The binder in this run covers a mostly helical surface of a HEPN domain-containing protein from Thermoproteaceae. The patch joins the start of the target's chain to a helix near its far end, and mixes hydrophobic side chains with charged and polar ones. The binder is a nanobody with three variable loops, CDR1 to CDR3, numbered sequentially along the chain rather than by an antibody scheme.

Target: MHIKWLERHTRHFQQALAAFETGDEAAACYNAYVSIEALIKGALGFDPYGEVHNVKRLPALVREAFRGQPPRDVEKCAYCLERQAFSGDGATCIKCAELISEAIYQLLGRG

Starting nanobody: DVQLVESGGGLVQPGGSLRLSCAASESISYYDIMAWYRQGPGEQRELVAVIVPNGFKSYADSVKGRFTISRDNAKNMVYLLMSNLRPEDTAVYYCNRLNQEPWGQGTQVTVSS

Backbone model:
């Protein structure tokens, strides 16, 4: 994975936590979504500087990272983040992002 | 809350090796992605290496194959093993959690014949 994707992932996760602490639920959920999108694009080997137009939604990206067989809780959290990206419950969005992040970290550590 | 102290820098000849150490004042969280950065004379600080909690590692192209990041969670330590050092590796090296502030004082590495 290119190092820039990990930088983007952690920056947006920090922004989600900061938004949640100030009560901005929409920003918390938006940043949680973008954080996980960055992590998964990195896991899939995307060029962080390329002009690739990605139209896939987060659940499809998660399925691709797990070769079509994501853990059920990871897949559920991907749908949760997608649905709540702009108007969701910040605590739920952060919990889902943490769960997906841990699963992706474990996937990366195997290789 | 976590204090990070860099050490192990020094003067070394081209082709030489150094191991940098980063001591954390308390346990590094399982979720912490740890990183080494460097800043050369008149340059912007650049990201050099990252390590995720379960040992996955990524490197900047300029150091790939020469530098190795590692972590010892039991000792709250992060390391950067630098080999085949070049004059352009001369910089102050900083350890931190990825994208976190503030920065410590760093440790100076000087590669000169």
């Amino acid at each position: 994975m290119h190092i820039k994707w990990l930088e983007r992932h952690t920056r947006h996760f920090q922004q989600a936590l900061a938004a949640f602490e100030t009560g901005d639920e929409a920003a918390a959920c938006y940043n949680a979504y973008v954080s996980i999108e960055a992590l998964i694009k990195g896991a899939l080997g995307f060029d962080p500087y390329g002009e690739v137009h990605n139209v896939k939604r987060l659940p499809a990206l998660v399925r691709e990272a797990f070769r079509g067989q994501p853990p059920r809780d990871v897949e559920k959290c991907a749908y949760c983040l997608e649905r709540q990206a702009f108007s969701g419950d910040g605590a739920t969005c952060i919990k889902c992002a943490e769960l997906i992040s841990e699963a992706i970290y474990q996937l990366l550590g195997r290789g | 809350d976590v204090q990070l102290v860099e050490s192990g820098g020094g003067l070394v000849q081209p082709g030489g090796s150094l191991r940098l150490s980063c001591a954390a004042s308390e346990s590094i969280s399982y979720y912490d992605i740890m990183a080494w950065y460097r800043q050369g004379p008149g340059e912007q600080r650049e990201l050099v290496a990252v390590i995720v909690p379960n040992g996955f590692k990524s490197y900047a192209d300029s150091v790939k194959g020469r530098f190795t990041i590692s972590r010892d969670n039991a000792k709250n330590m992060v390391y950067l093993l630098m080999s085949n050092l070049r004059p352009e590796d001369t910089a102050v090296y900083y350890c931190n959690r990825l994208n976190q502030e503030p920065w410590g004082q760093g440790t100076q590495v000087t590669v000169s014949s």

Every structure and outcome here comes from a model, and none has been checked in the lab. A script chooses the substitutions, and each round is built on, and compared with, the best design so far.

## Round 1: positions 31 and 33

Problem: What happens with histidine in place of Tyr31 and leucine in place of Ile33, both in CDR1?

Solution: Predicted affinity is higher, and both are kept. Tyr31 only grazed the target's Glu102, and histidine has no lasting contact. Leucine, like isoleucine, lies against the target's Tyr105. Elsewhere, binder Leu47 reaches target Glu7 and binder Val52 reaches Tyr105, although binder Asn99 loses its hydrogen bond to the Glu7 backbone. The interface may simply settle more snugly.

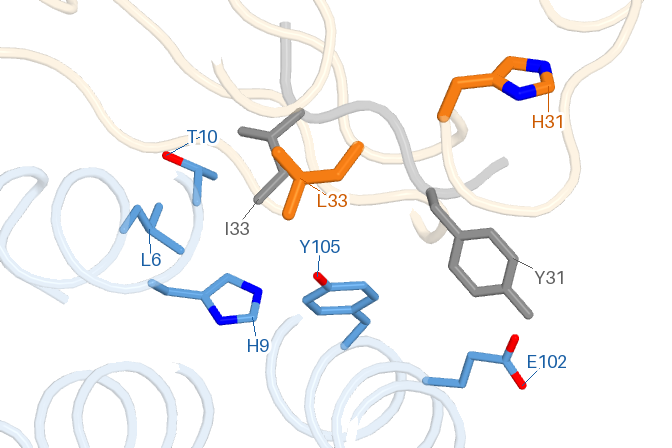
Leucine in place of Ile33 and histidine in place of Tyr31 near target Glu102 and Tyr105, with old side chains gray, new ones orange and target residues blue. Each close-up shows one of several predicted models, with close polar atoms joined by dashes; some don't hold up in repeat predictions, and the text doesn't count them.

## Round 2: positions 30 and 33

Problem: How does CDR1 take alanine in place of Tyr30 and tyrosine in place of Leu33?

Solution: The variant is far inferior by the score, and the model cannot place it reliably. Tyr30 had rested against the target's Glu98, and Leu33 against its Tyr105. Removing one ring may cost contact, while adding another may crowd the interface.

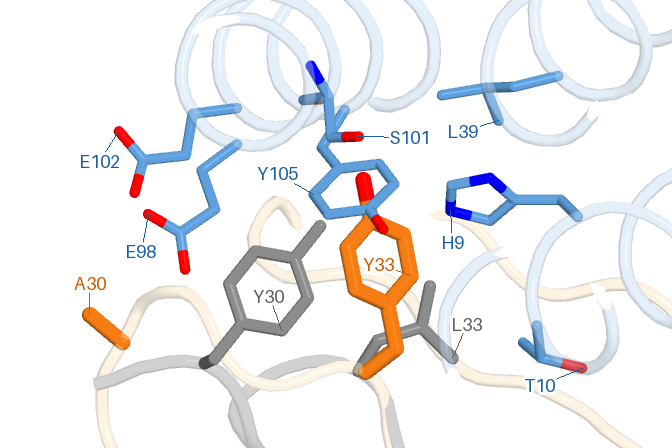
Tyrosine in place of Leu33 and alanine in place of Tyr30, overlaid on the earlier pose near target Glu98 and Tyr105.

## Round 3: positions 29 and 54

Problem: What comes of glycine in place of Ser29 in CDR1 and serine in place of Asn54 in CDR2?

Solution: Predicted affinity is essentially unchanged, and neither is adopted. Position 29 stays clear of the target. Serine keeps asparagine's hydrogen bond to the backbone of target Tyr105, adds one to Gly109 and touches Gln106, without evident benefit.

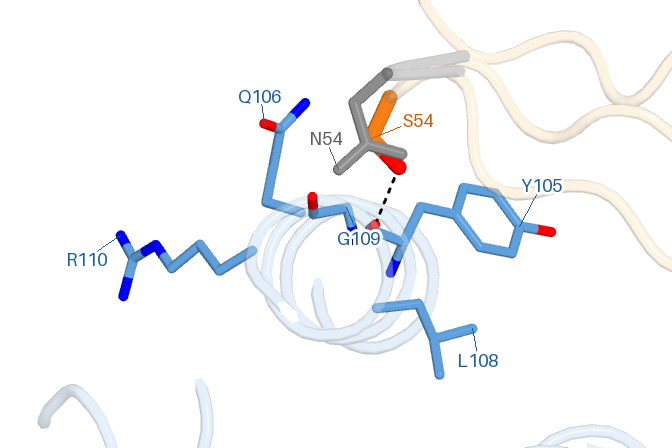
Serine in place of Asn54 beside target Tyr105, Gln106 and Gly109.

## Round 4: positions 30 and 56

Problem: What about histidine in place of Tyr30 in CDR1, with leucine in place of Phe56 in CDR2?

Solution: The pair is predicted to destabilize the complex severely, leaving no trustworthy binding arrangement. Tyr30 had met the target's Glu98, while Phe56 spread across its Met1, Leu108 and Gly109. Smaller side chains may cover these spots poorly.

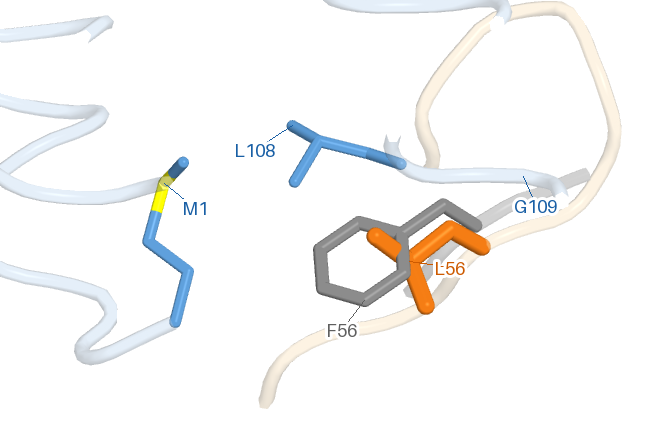
Leucine in place of Phe56 near target Met1, Leu108 and Gly109.

## Round 5: positions 98 and 99

Problem: How does CDR3 respond to glutamine in place of Leu98 and threonine in place of Asn99?

Solution: Predicted affinity is lower. Glutamine trades leucine's contact with target Thr10 for a hydrogen bond to target Tyr105. Threonine meets target Leu17, whereas asparagine only brushed Gln14. The new contacts may not repay the lost hydrophobic one.

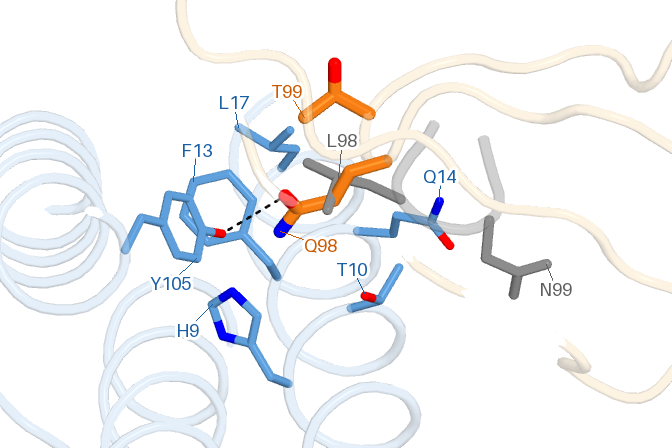
Glutamine in place of Leu98 and threonine in place of Asn99 near target Thr10, Leu17 and Tyr105.

## Round 6: positions 52 and 56

Problem: What follows from isoleucine in place of Val52 and methionine in place of Phe56, both in CDR2?

Solution: This design is inferior by the score. Isoleucine retains valine's contacts with target Tyr105 and Leu108 and adds Leu6. Methionine holds target Leu108 but lets go of Met1 and Gly109, suggesting that a flexible chain covers this patch less well than a flat ring.

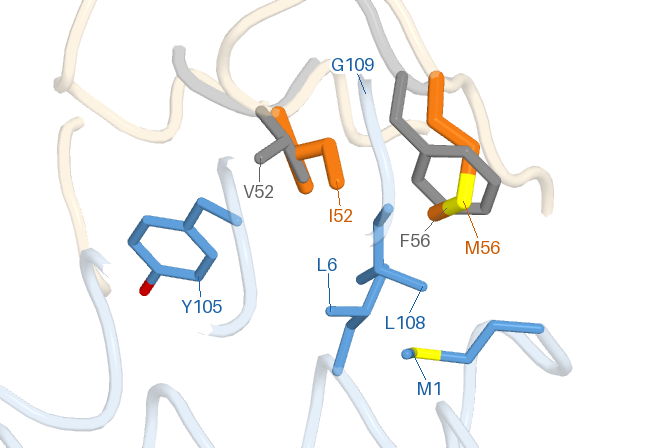
Isoleucine in place of Val52 and methionine in place of Phe56 among target Met1, Leu6, Tyr105 and Leu108.

## Round 7: positions 56 and 59

Problem: How does CDR2 fare with leucine in place of Phe56 and serine in place of Tyr59?

Solution: The substitutions are predicted to destabilize the complex. Leucine, like methionine, keeps only Leu108 of the ring's target partners. Position 59 skims target Ile3 either way. Binder Asn54 also loses its bond to the target's Tyr105 backbone, and binder Gln100 its contact with target Gln14. Since this variant still docks, Leu56 alone probably does not explain round 4.

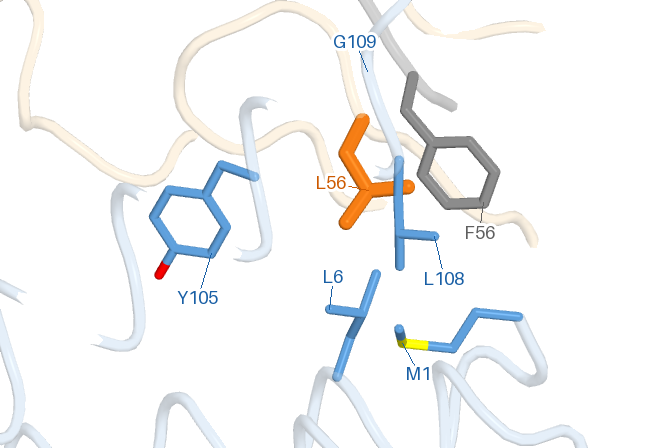
Leucine in place of Phe56 with target Met1, Tyr105, Leu108 and Gly109.

## Round 8: positions 50, 53 and 98

Problem: What results from histidine in place of Val50 and glutamate in place of Pro53 in CDR2, plus phenylalanine in place of Leu98 in CDR3?

Solution: The design is greatly inferior by the score, and its placement is uncertain. Val50 had nestled against the target's Ile3 and Leu6, Pro53 against Tyr105, and Leu98 against Thr10. Added bulk, polarity or charge could each disturb such close nonpolar contacts.

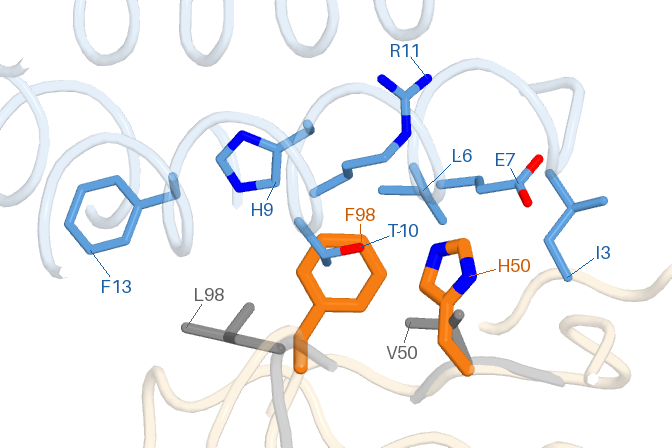
Phenylalanine in place of Leu98 and histidine in place of Val50, overlaid on the earlier pose near target Ile3, Leu6 and Thr10.

## Round 9: positions 30, 31 and 56

Problem: What is the effect of arginine in place of Tyr30 and methionine in place of His31 in CDR1, with tyrosine in place of Phe56 in CDR2?

Solution: Together they are predicted to stabilize the complex, and all are carried forward. Arginine gives up the contact with target Glu98, but methionine reaches target Glu102, which histidine did not. Tyr56 keeps a ring against target Leu108 and Gly109 and hydrogen bonds to the Met1 backbone, plausibly through its added hydroxyl. The credit cannot be divided.

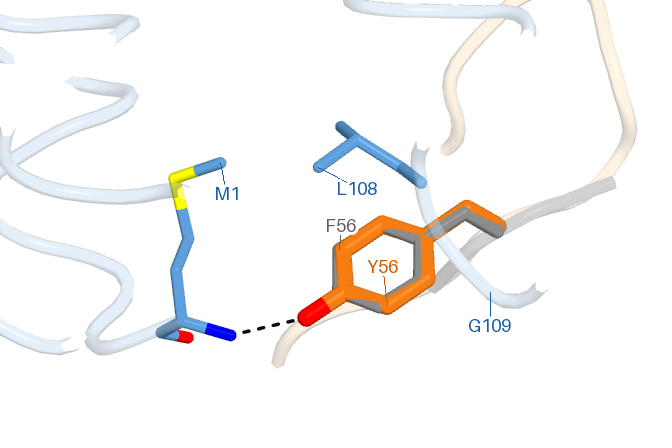
Tyrosine in place of Phe56 beside target Met1, Leu108 and Gly109.

## Round 10: positions 30 and 50

Problem: What happens with threonine in place of Arg30 in CDR1 and proline in place of Val50 in CDR2?

Solution: Predicted affinity drops. Neither residue at 30 engages the target steadily, and proline keeps valine's contacts with target Ile3 and Leu6. However, binder Leu98 leaves target Thr10. Proline's constrained backbone may be reshaping the binding face.

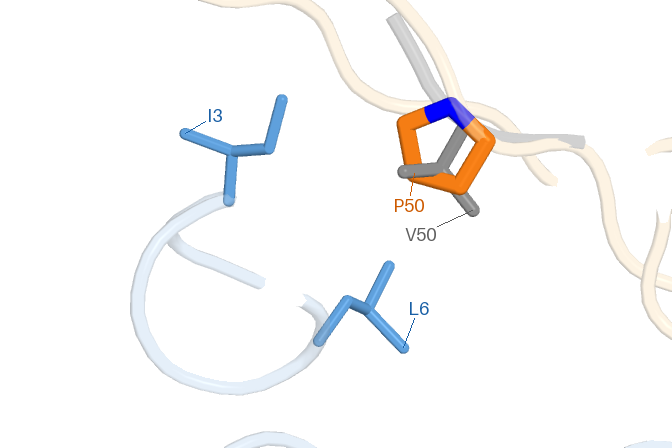
Proline in place of Val50 near target Ile3 and Leu6.

## Round 11: positions 54 and 100

Problem: What about serine in place of Asn54 in CDR2, with glycine in place of Gln100 in CDR3?

Solution: This pair is superior by the score and joins the best design so far. Serine keeps the bond to the target's Tyr105 backbone, drops one to Leu108, and sits against Tyr105 and Gln106. Position 100 remains marginal, near target Gln14.

Binder Arg30 now forms a salt bridge with target Glu102, while binder Met31 and Leu33 gain target Tyr105 and Leu6, respectively. Binder Val52 and Tyr56 lose target Leu108 and Gly109, respectively. Ser54 brought no gain in round 3, so Gly100 or the altered surroundings may matter.

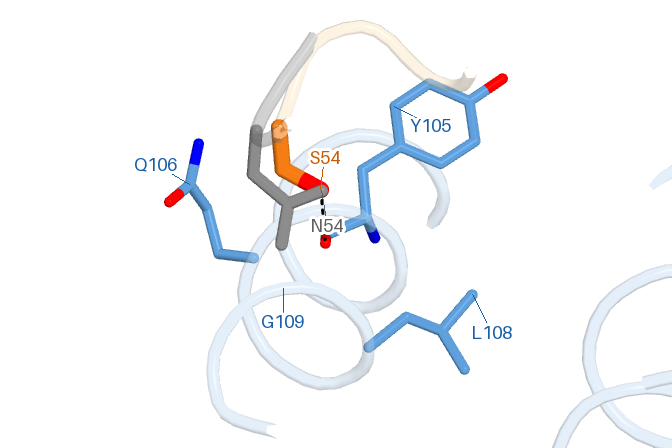
Serine in place of Asn54 with target Tyr105, Gln106 and Leu108.

## Round 12: positions 52 and 98

Problem: How does the binder take asparagine in place of Val52 in CDR2 and threonine in place of Leu98 in CDR3?

Solution: It is far inferior by the score, with no dependable docking. Val52 had touched the target's Leu6 and Tyr105. Leu98 had covered target Leu6, Glu7 and Thr10, with its backbone bonded to Gln14. More polar replacements probably suit the greasy area around Leu6 poorly.

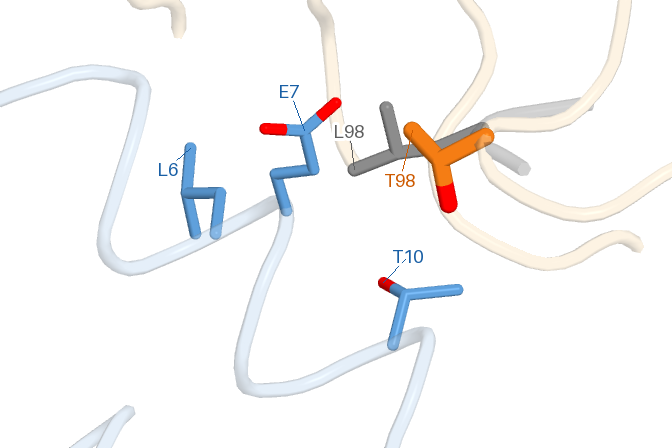
Threonine in place of Leu98, overlaid on the earlier pose near target Leu6, Glu7 and Thr10.

## Round 13: positions 33, 54 and 99

Problem: What comes of valine in place of Leu33, asparagine in place of Ser54 and tyrosine in place of Asn99, one in each CDR?

Solution: Predicted affinity is much lower. The shorter valine touches target Thr10 instead of Leu6 and Tyr105, and Asn54 loses target Gln106. Tyr99 bonds to target Glu7 and leans on Glu7 and Arg11, replacing backbone-mediated bonds with Glu7 and Gln14. Binder Met31 and Leu98 also release target Tyr105 and Leu6, respectively, so the hydrophobic center appears to loosen.

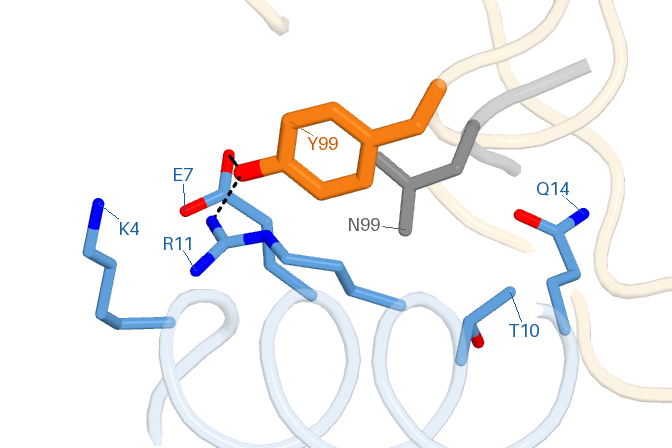
Tyrosine in place of Asn99 near target Glu7, Arg11 and Gln14.

## Round 14: positions 33 and 56

Problem: What follows from tryptophan in place of Leu33 in CDR1 and glutamine in place of Tyr56 in CDR2?

Solution: The combination is predicted to destabilize the complex. Tryptophan keeps target Leu6 and Tyr105, adds Leu108 and bonds to the Tyr105 backbone, but glutamine abandons target Met1 and Leu108. The nanobody shifts, perhaps to accommodate the large ring. Despite new contacts elsewhere, it loses the Arg30 salt bridge and Val50's hold on target Ile3.

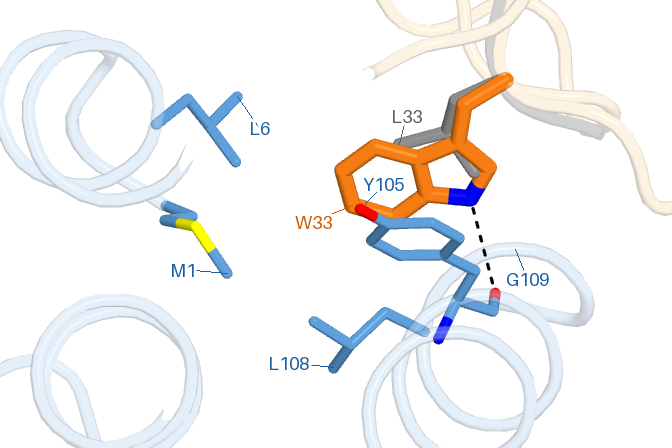
Tryptophan in place of Leu33 near target Leu6, Tyr105 and Leu108, with the old binder overlaid on the new pose.

## Round 15: positions 29 and 55

Problem: What is the effect of glycine in place of Ser29 in CDR1 and aspartate in place of Gly55 in CDR2?

Solution: Predicted affinity is higher, and both are retained. Neither position has a persistent target contact before or after, so the contacts do not explain the gain.

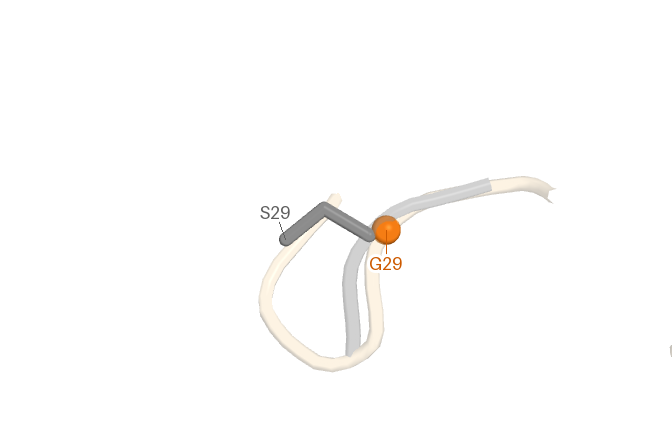
Glycine in place of Ser29, with no target residue close enough to draw.

## Round 16: positions 33 and 56

Problem: What about serine in place of Leu33 in CDR1 and arginine in place of Tyr56 in CDR2?

Solution: The pair is predicted to destabilize the complex greatly, and no convincing arrangement emerges. Serine is probably too small and polar to cover target Leu6 and Tyr105 as leucine did. Arginine brings charge where tyrosine's ring met the target's nonpolar Met1 and Leu108.

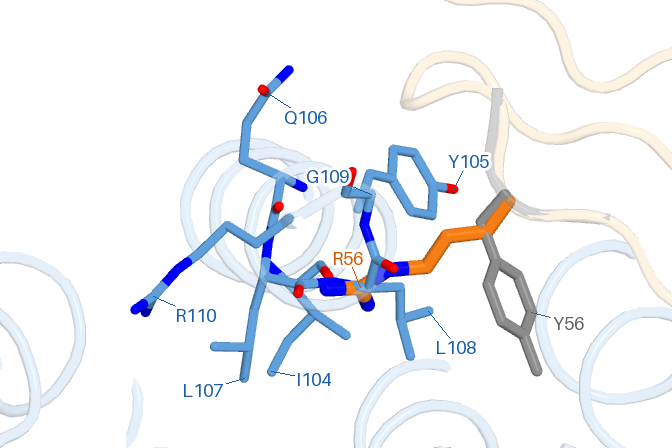
Arginine in place of Tyr56, overlaid on the earlier pose near target Tyr105, Leu108 and Gly109.

## Round 17: positions 50 and 98

Problem: What happens with isoleucine in place of Val50 in CDR2 and tyrosine in place of Leu98 in CDR3?

Solution: Predicted affinity falls sharply. Isoleucine preserves the contacts with target Ile3 and Leu6. Tyrosine keeps target Thr10 and Gln14 but loses Leu6 and Glu7. Binder Leu33 slips from target Leu6 to Thr10, Tyr56 loses its close fit with target Met1, and Asn99 its bond to target Glu7. The extra bulk may pry the surfaces apart.

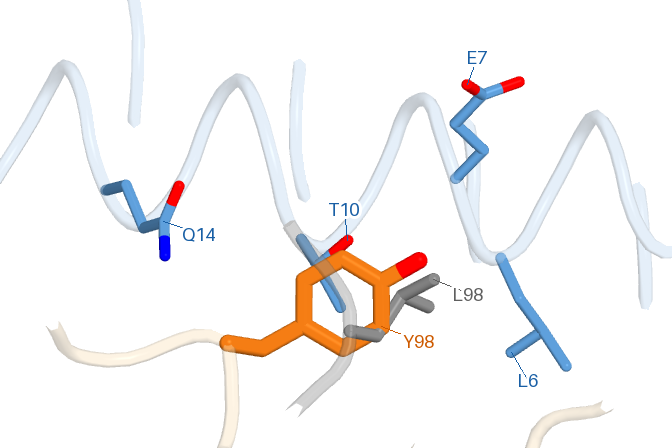
Tyrosine in place of Leu98 near target Leu6, Glu7, Thr10 and Gln14.

## Round 18: positions 33 and 58

Problem: How does the design fare with serine in place of Leu33 in CDR1 and glutamine in place of Ser58 in CDR2?

Solution: It is inferior by the score. Ser33 merely brushes target Thr10, leaving Leu6 and Tyr105. Gln58 touches target Met1 and Ile3 and still bonds to the Met1 backbone, but no longer to that of Ile3. Binder Met31 and Pro53 lose target Tyr105, and the Arg30 salt bridge breaks, suggesting that Leu33 may support its neighbors.

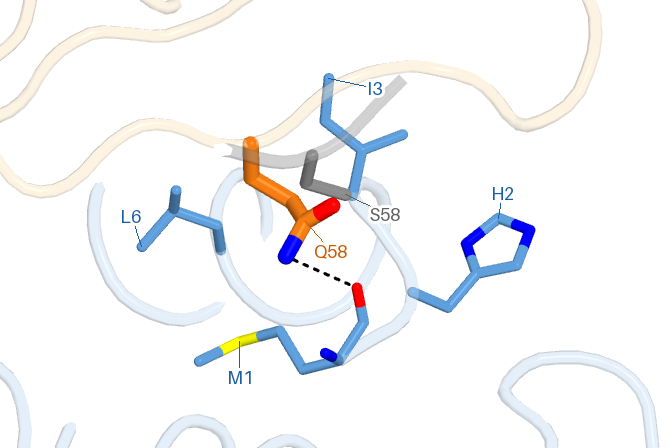
Glutamine in place of Ser58 beside target Met1, His2 and Ile3.

## What this target wants

The best design overall comes from round 15 and includes the substitutions from rounds 1, 9 and 11. It is far superior to the start by the score, and its interface is modelled with confidence.

Final nanobody: DVQLVESGGGLVQPGGSLRLSCAASESIGRMDLMAWYRQGPGEQRELVAVIVPSDYKSYADSVKGRFTISRDNAKNMVYLLMSNLRPEDTAVYYCNRLNGEPWGQGTQVTVSS

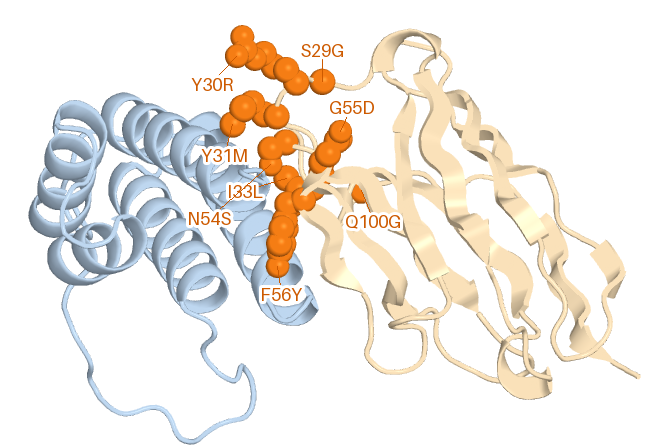
The whole final complex, with the target pale blue, the binder pale orange and side chains that differ from the start as orange spheres.

Because substitutions always came in groups, preferences at single positions are inferences. The predictions favor a center of medium-sized nonpolar side chains. Binder Leu33 and Val52 meet target Leu6 and Tyr105, supported by Met31 and Pro53 at Tyr105. Binder Leu47 and Val50 cover target Ile3, while Leu98 spans target Leu6, Glu7 and Thr10.

Around that center, they favor an aromatic ring at binder position 56, with tyrosine able to bond to the target's Met1 backbone. Small polar residues at binder positions 54, 58 and 99 bond to the backbones of target Tyr105, Met1 and Ile3, and Glu7, respectively. Binder Arg30 offers a positive charge to target Glu102.

The predictions argue against rings or polar residues at binder positions 33 and 98, shortening Leu33, replacing Val50 or Val52, and removing the ring at 56. New contacts at one site often come with losses at others, so judge each substitution by the whole interface.